Designing a helical minibinder for a Ferrimonas Hpt domain

A protein surface that mixes hydrocarbon with charge sets a binder two tasks at once. Nonpolar side chains must be covered closely enough to displace water, while charged groups that lose their water need partners in return. The target here, an Hpt domain-containing protein from Ferrimonas, offers such a surface: its helices display leucine, valine and phenylalanine among several acidic residues and a few basic ones. Every structure and outcome below is computed, and none rests on a binding measurement.

The target sequence: MAVILNETCIDNLAADAGEDLLGELITVFIDEMEHRQEQVREANVMGQYQELAHSIKGSALTFGADALAEIAKEIEHRSKDQDQEVTAKLPELELCLKQTREQYQNYLNKLP

The starting binder, 76 residues long: NRRREVEREIEEVKIELTEVFLKIVERIIERFREEEEDDDDDDDDEEDVIDAILDAYDIFIKLFERLKRKIERAAQ

The predicted pose of the binder on its target:
């Protein structure tokens, strides 16, 4: 199973952004994932699943949330294929969103 | 004078965020090159890169607005 927070990716992001901006960037990511979780709960058609999963995947890859990116990629592919079994995957996505927000919040709390 | 100083600070943040964004774009491109070997759908890979860049840009716009509001509030 892929990691929830890829420390190498976060280290690279920290090097690019500097310490002053890293905390703000992670805060924006956490807020975005909270918003996406609300949208996932409200979604009820394949096109919505596909669009949400695509957006979640992009953000997750940017921030190193590899477990989230992996399940989002799966949901995007199943939704594109009209695979009705994708709805059984949505609770896994919601759980992974929650776990990702928690781990990134923990990381944020440890920053100076 | 205070308004000019606030505008200068906002411009400096914009420049700094633009430089960071471009570094992140470079890393997004590099990550997709590493996945190139898996290759089924080459066209889909290019759209995925573009979409990842656009998603990152949206995050940076939101960060810019957040920092701009902080600067403006501190000047009040």
């Amino acid at each position: 199973m892929a990691v929830i927070l890829n420390e190498t990716c976060i280290d690279n992001l920290a090097a690019d952004a500097g310490e002053d901006l890293l905390g703000e960037l992670i805060t924006v990511f956490i807020d975005e994932m909270e918003h996406r979780q609300e949208q996932v709960r409200e979604a009820n058609v394949m096109g919505q699943y596909q669009e949400l999963a695509h957006s979640i995947k992009g953000s997750a890859l940017t921030f190193g949330a590899d477990a989230l990116a992996e399940i989002a990629k799966e949901i995007e592919h199943r939704s594109k294929d009209q695979d009705q079994e994708v709805t059984a995957k949505l609770p896994e996505l919601e759980l992974c969103l929650k776990q990702t927000r928690e781990q990134y919040q923990n990381y944020l709390n440890k920053l100076p | 004078n205070r308004r000019r100083e606030v505008e200068r600070e906002i411009e400096e943040v914009k420049i700094e965020l633009t430089e960071v964004f471009l570094k992140i774009v470079e890393r997004i491109i590099e990550r997709f090159r590493e996945e190139e070997e898996d290759d089924d759908d080459d066209d889909d890979d290019e759209e995925d890169v573009i979409d990842a860049i656009l998603d990152a840009y949206d995050i940076f716009i939101k960060l810019f607005e957040r920092l701009k509001r902080k600067i403006e509030r501190a000047a009040q």

The binder lays two helices against the target. The first runs past the target's Leu13, Asp16, Leu21 and Leu61, and the second reaches from the target's Lys57 and His54 to its Val28 and Glu24. Each variant is made from the best design so far, the incumbent, and is compared with it. All changes are in the binder.

The first variant is L63F. The binder's Leu63, in the second helix, rests against the target's Glu24, Leu25 and Val28. Predicted binding is weaker, and the starting design stays. The variant cannot be placed on the target with confidence, so its contacts are uncertain. The larger, rigid ring may be hard to accommodate in this version of the interface.

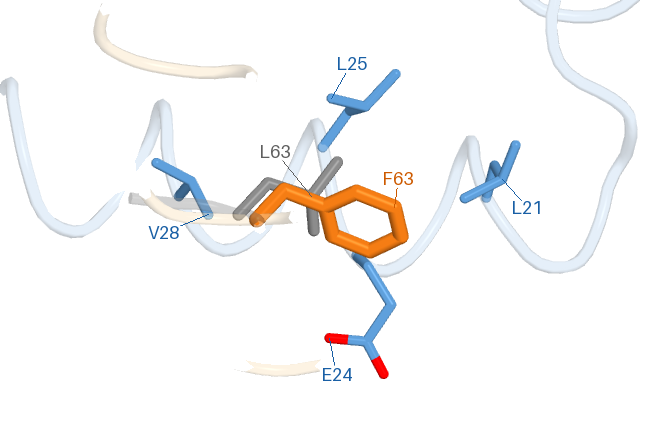
L63F near the target's Leu21, Glu24, Leu25 and Val28, with the old side chain in gray, the new one in orange and target residues in blue. These views use one predicted model apiece and draw its polar contacts as dashes; only those that persist from model to model count as bonds in the text.

R27L alters the first helix, where the binder's Arg27 lies against the target's Asn12 and forms a salt bridge with Asp16. The prediction is essentially unchanged, and the change is not kept. Leucine contacts the target's Asn12 and Leu13, and the binder's Ile28 now meets Thr62 of the target. New nonpolar contact plausibly offsets the lost charge pair.

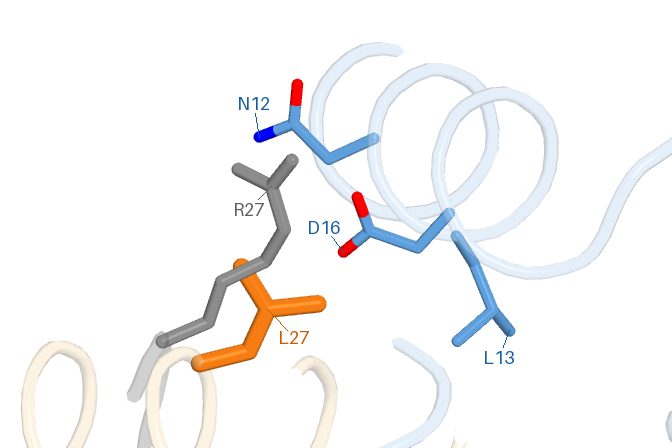
R27L beside the target's Asn12, Leu13 and Asp16.

F32M replaces a first-helix ring that sits on the target's Leu61. The change is predicted to be harmless but brings no gain, so phenylalanine stays. Methionine only grazes Leu61, which suggests that little depends on close packing at this spot.

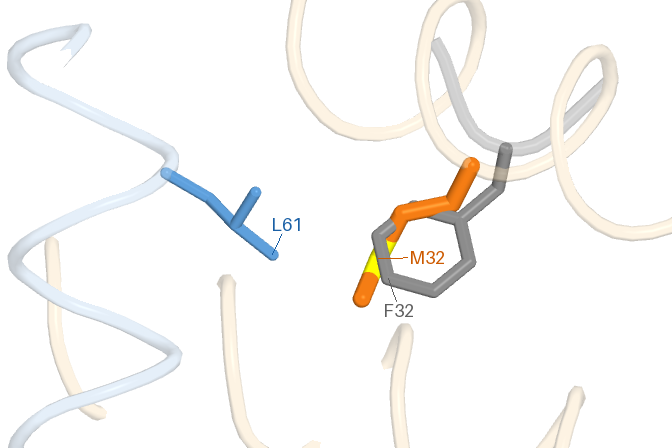
F32M beside the target's Leu61.

R66N removes the salt bridge between the binder's Arg66, in the second helix, and the target's Glu24. The variant comes out level in the prediction and is set aside. The shorter asparagine merely brushes the target's Val28. In the starting design the bridge appears dispensable, perhaps because the binder's Lys70 also pairs with Glu24.

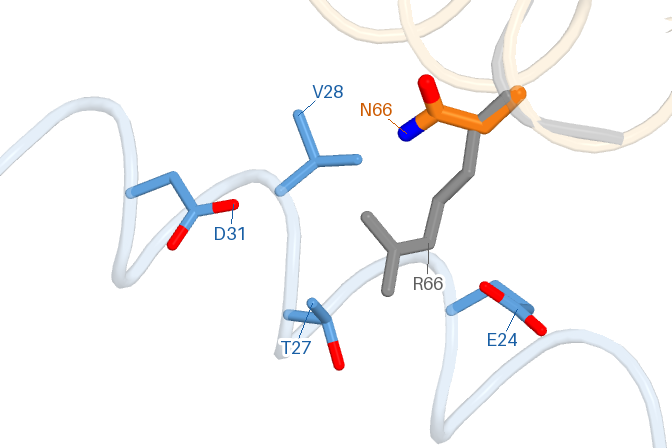
R66N near the target's Glu24, Thr27, Val28 and Asp31.

D55E/D58G changes two acids in the second helix. The binder's Asp55 touches the target's Gly58, while the binder's Asp58 lies close to the like charge of the target's Glu32. This variant comes out ahead in the prediction and becomes the incumbent. Glu55 keeps the contact with the target's Gly58 and hydrogen bonds to the target's Ser55, although it also approaches Glu32. The new glycine makes no lasting contact, and the binder's Asp44 loses a salt bridge with the target's Lys80. Glutamate's longer reach and the removal of a repelling acid are both reasonable explanations, and their shares cannot be separated.

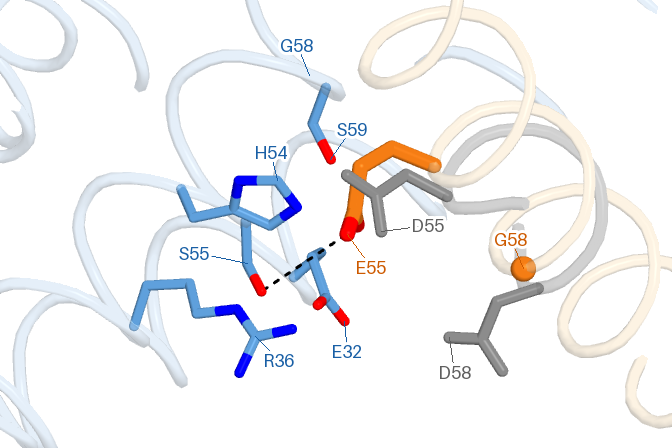
D55E/D58G near the target's Glu32, Arg36, His54, Ser55, Gly58 and Ser59.

In E16P/R66K, the binder's Glu16, which leans on the target's Leu21 from the first helix, becomes proline, and the arginine paired with the target's Glu24 becomes lysine. The pair is predicted to be harmful and is dropped. Lys66 preserves the salt bridge, but Pro16 hardly reaches Leu21, and the binder's Leu67 loses contact with Glu24. Proline lacks the backbone hydrogen that a helix uses for hydrogen bonding, so it is a natural suspect, though neither change is tested alone.

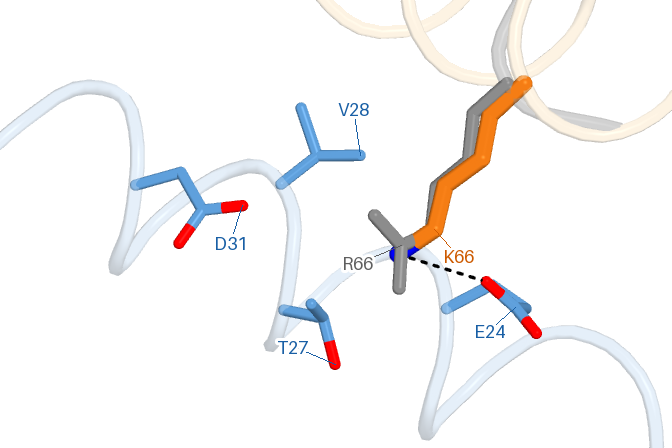
The R66K change near the target's Glu24, Thr27, Val28 and Asp31.

I15V trims a first-helix residue that has no consistent contact with the target. The prediction hardly moves, and Ile15 is retained. Valine also stays clear of the target, so the missing carbon presumably matters little to the interface.

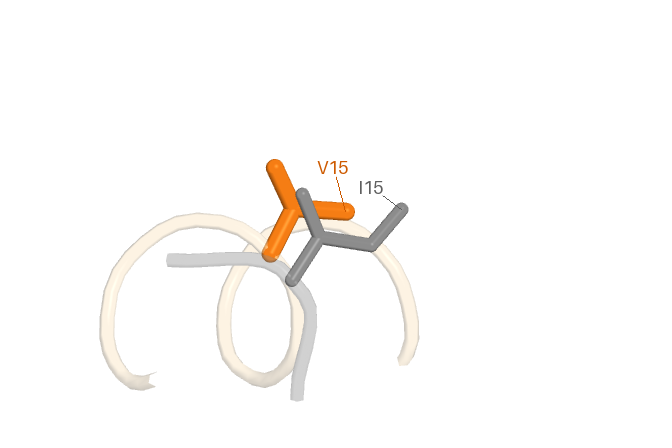
I15V, with no target residue close enough to be drawn.

A56F puts a ring in place of the binder's Ala56, whose methyl group touches the target's Thr62 from the second helix. Predicted binding is much stronger, and this variant takes over as the incumbent. Phe56 contacts the target's Leu25 and Phe63 as well as Thr62. The first helix also gains contacts, with the binder's Ile28 on the target's Thr62 and the binder's Arg31 on the target's Leu61, while the binder's Leu63 leaves the target's Val28. The likely reason for the gain is that alanine left a nonpolar hollow unfilled, and the ring now buries that surface.

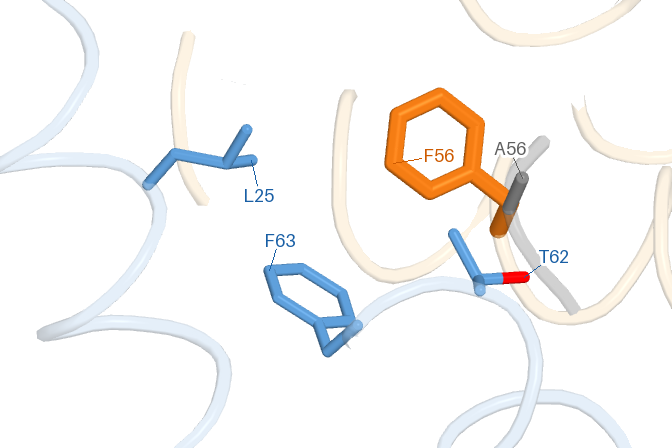
A56F among the target's Leu25, Thr62 and Phe63.

K23M/E55F exchanges a charged residue for a nonpolar one in each helix. The binder's Lys23 lies against the target's Asp16. In the current incumbent, Glu55 forms a salt bridge with the target's Arg36 and a hydrogen bond with Ser59, and sits near Ser55 and Glu32. The variant falls far behind in the prediction and is discarded. Met23 still touches Asp16, and Phe55 lies on the target's Ser55 and Gly58, but the ring can replace neither polar bond. The first-helix contacts of Ile28 with the target's Thr62 and Arg31 with the target's Leu61 also disappear. Covering a polar patch with hydrocarbon probably costs something, although the loss of lysine near an acid may contribute too.

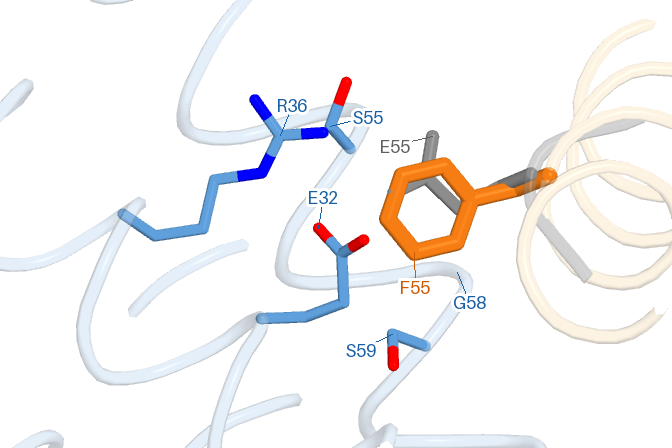
The E55F change near the target's Glu32, Arg36, Ser55, Gly58 and Ser59.

L67R introduces a positive charge where the binder's Leu67, in the second helix, packs against the target's Glu24. The prediction finds this harmful, and leucine stays. Arg67 does form a salt bridge with Glu24, but the binder's Arg66 and Lys70 both lose theirs. The new base seems to compete with its neighbours for one carboxylate, so it displaces existing interactions and crowds positive charges together.

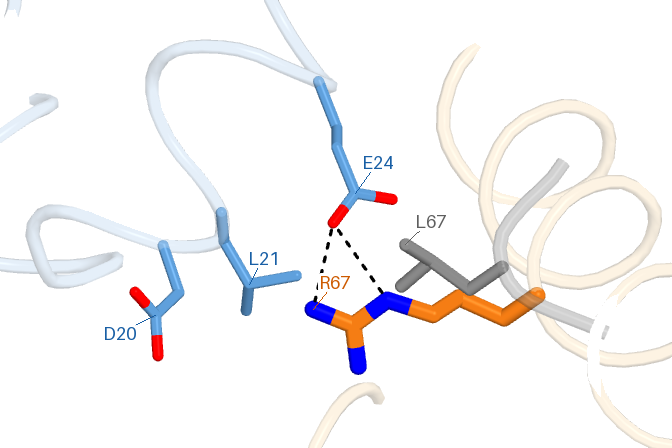
L67R near the target's Asp20, Leu21 and Glu24.

R27N/R66L removes two binder arginines: Arg27, paired with the target's Asp16, and Arg66, paired with the target's Glu24 and touching Thr27. Predicted binding is much weaker, so the incumbent holds. Asn27 manages a hydrogen bond to Asp16, and Leu66 only skims Glu24 and Val28. The binder's Arg31 also loses its salt bridge with the target's Asp66. Each arginine was replaced singly without harm in the starting design, but by different residues. The present loss could reflect these particular replacements, the altered background or the removal of several charge pairs together.

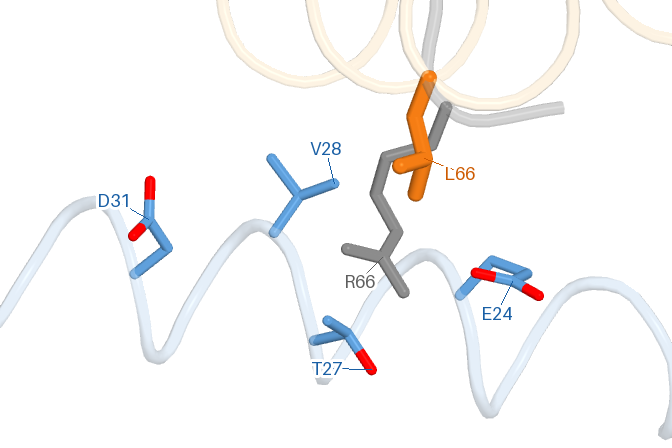
The R66L change near the target's Glu24, Thr27, Val28 and Asp31.

D48R reverses a charge in the second helix. The binder's Asp48 forms a salt bridge with the target's Lys57 but also lies near the target's acidic Glu76. The variant comes out well behind in the prediction and is not kept. Arg48 makes only glancing contact with Lys57 and forms no bridge to Glu76. Attraction to the lysine apparently matters more than repulsion from the glutamate, and the reversal sets two positive groups side by side.

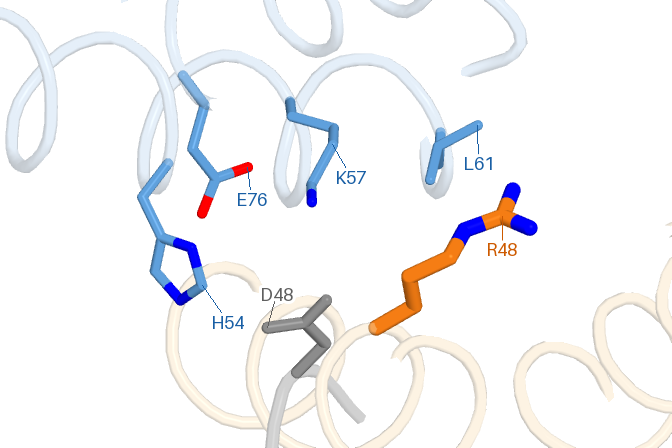
D48R near the target's His54, Lys57, Leu61 and Glu76.

R31M alters the binder's Arg31, which lies along the target's Leu61 and pairs with Asp66. The change is predicted to be neutral, and arginine remains. Methionine gives up the salt bridge and scarcely touches Leu61. These interactions may be worth little because water competes well for charges at the edge of an interface.

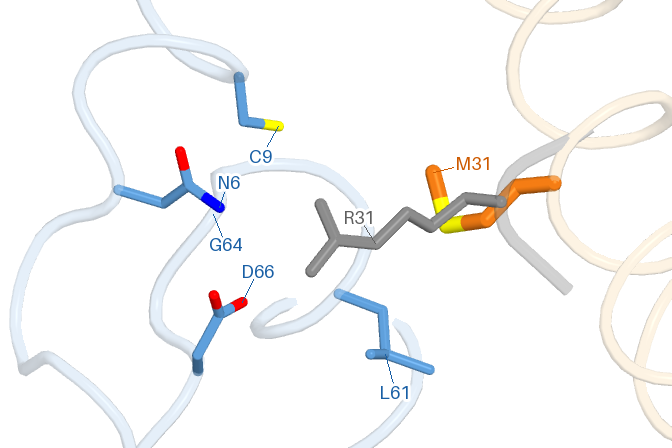
R31M near the target's Asn6, Cys9, Leu61, Gly64 and Asp66.

I24M/D51P again changes both helices. The binder's Ile24 contacts the target's Leu13 and Asp16, and the binder's Asp51 lies against the target's His54 and hydrogen bonds to it. The combination is predicted to be very harmful and is rejected. Met24 keeps the old contacts and adds the target's Leu25, while Pro51 touches His54 without the hydrogen bond. Losing that bond and straining the helix with proline could outweigh any extra packing, but methionine cannot be cleared of a part in the result.

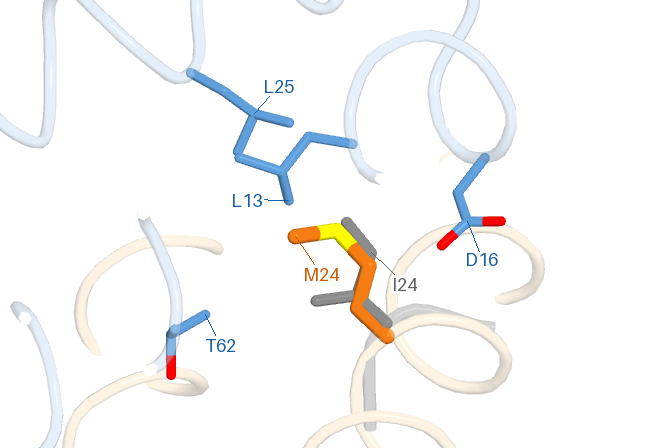
The I24M change near the target's Leu13, Asp16, Leu25 and Thr62.

L63F is now tried in a binder that carries Glu55, Phe56 and Gly58, and whose Leu63 touches the target's Glu24 and Leu25. This time predicted binding is about the same, and leucine is kept. The ring retains both contacts and reaches the target's Leu21, while the binder's Leu17 loses touch with that residue. Perhaps an interface anchored by Phe56 can absorb bulk that the starting design could not. The effect of a change can depend on its background, though the ring helps in neither case.

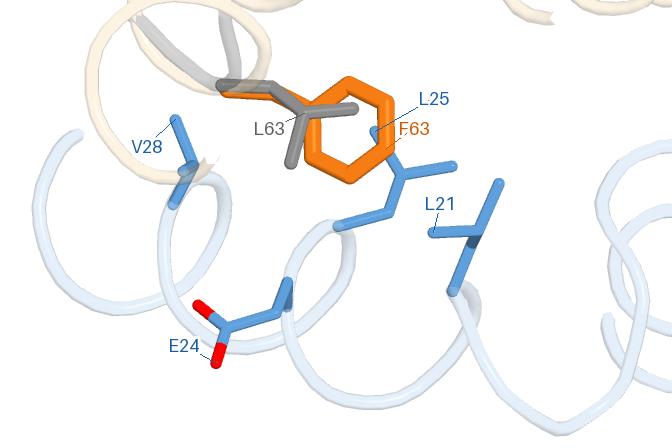
L63F in the newer background, near the target's Leu21, Glu24, Leu25 and Val28.

A52K lengthens the binder's Ala52, a second-helix residue in faint contact with the target's Gly58. Predicted binding drops sharply, and alanine stays. No reliable arrangement of the complex emerges, so the explanation is tentative. The helices probably approach too closely here for a long, charged side chain. A residue that makes little contact may still need to be small.

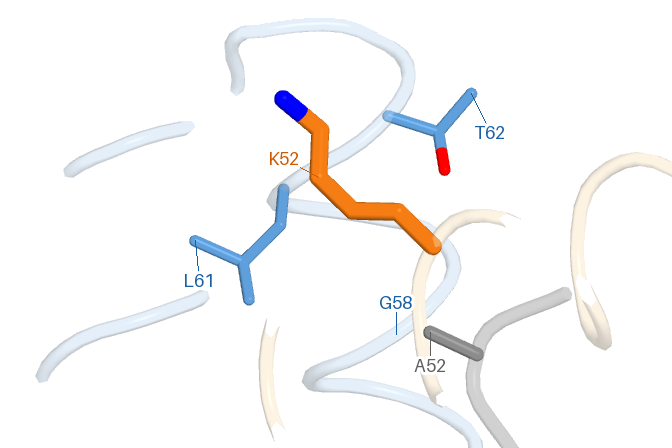
A52K near the target's Gly58, Leu61 and Thr62.

I59T places a hydroxyl group in the second helix, where the binder's Ile59 contacts the target's Val28, Glu32 and Phe63. The change is predicted to be helpful, and the variant becomes the incumbent. Thr59 keeps these contacts and adds a hydrogen bond to Glu32, against which the binder's Lys62 now packs as well. Threonine seems to suit this boundary between nonpolar and charged surface, since it is branched like isoleucine but also offers the carboxylate a partner.

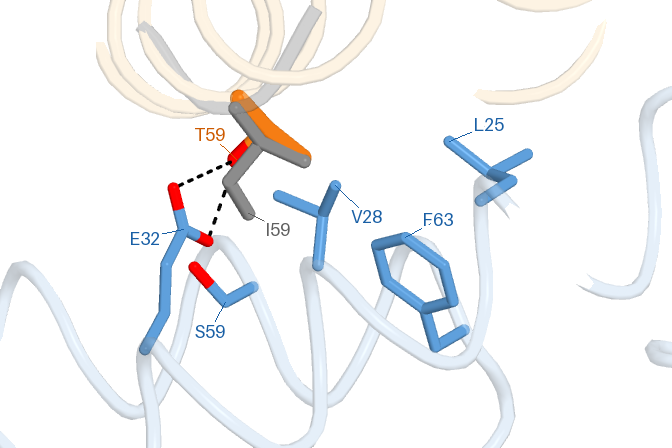
I59T among the target's Leu25, Val28, Glu32, Ser59 and Phe63.

R66H shortens the binder's Arg66, which still forms its salt bridge with the target's Glu24. The variant comes out far behind in the prediction, and arginine is retained. Histidine, usually uncharged at neutral pH, makes only a hydrogen bond to Glu24. Loss of the charge pair is an incomplete explanation, because asparagine was tolerated here in the starting design. The bridge may count for more in the remodelled interface, or the ring may fit poorly; the contacts do not decide between these.

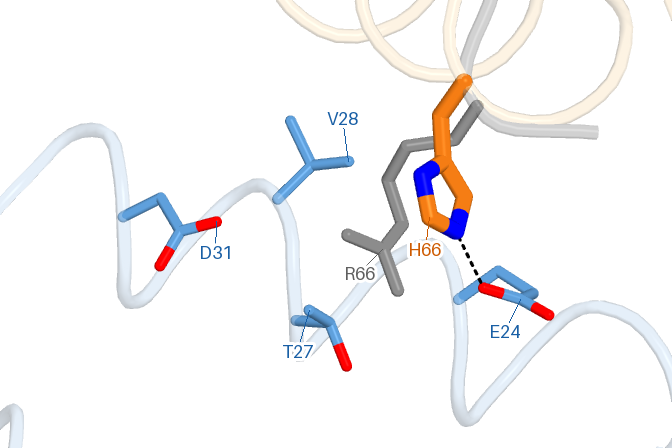
R66H near the target's Glu24, Thr27, Val28 and Asp31.

The best design overall carries D55E/A56F/D58G/I59T, all in one short stretch of the second helix. Its interface is modelled with confidence, and its predicted binding is much stronger than that of the starting design.

Its sequence: NRRREVEREIEEVKIELTEVFLKIVERIIERFREEEEDDDDDDDDEEDVIDAILEFYGTFIKLFERLKRKIERAAQ

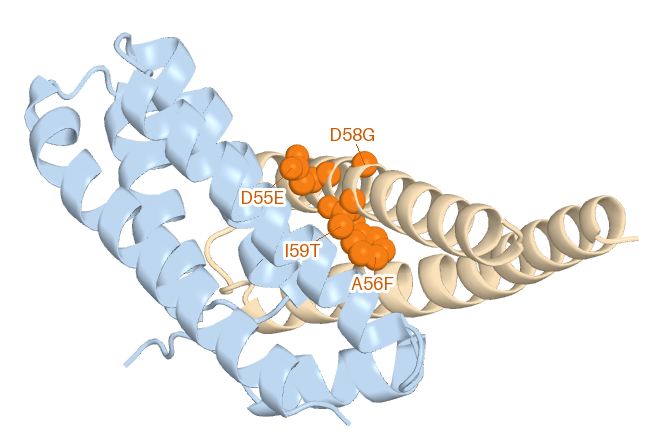
The whole final complex, with the target in pale blue, the binder in pale orange and the side chains that differ from the start as orange spheres.

For this target, the predictions favor a nonpolar anchor surrounded by well-matched polar groups. The anchor is phenylalanine at binder position 56, against the target's Leu25, Thr62 and Phe63. Beside it, they favor threonine at 59 to meet both the target's Val28 and Glu32, and a small residue at 52. Glutamate at 55, facing the target's Arg36 and Ser55, is favored together with glycine in place of the acid at 58. Position 48 is best left acidic for the target's Lys57. Near the target's Glu24, the favored arrangement is leucine at 63 and 67 with arginine at 66 and lysine at 70. The first helix covers the target's Leu13, Asp16 and Leu21, and it tolerates the single changes tried at 15, 27, 31 and 32.

The predictions argue against a long, charged side chain at 52, a positive charge at 48, another base at 67 and histidine at 66. With less certainty, because they come paired with other changes, they also argue against proline at 16 or 51 and an aromatic ring on the polar patch opposite position 55.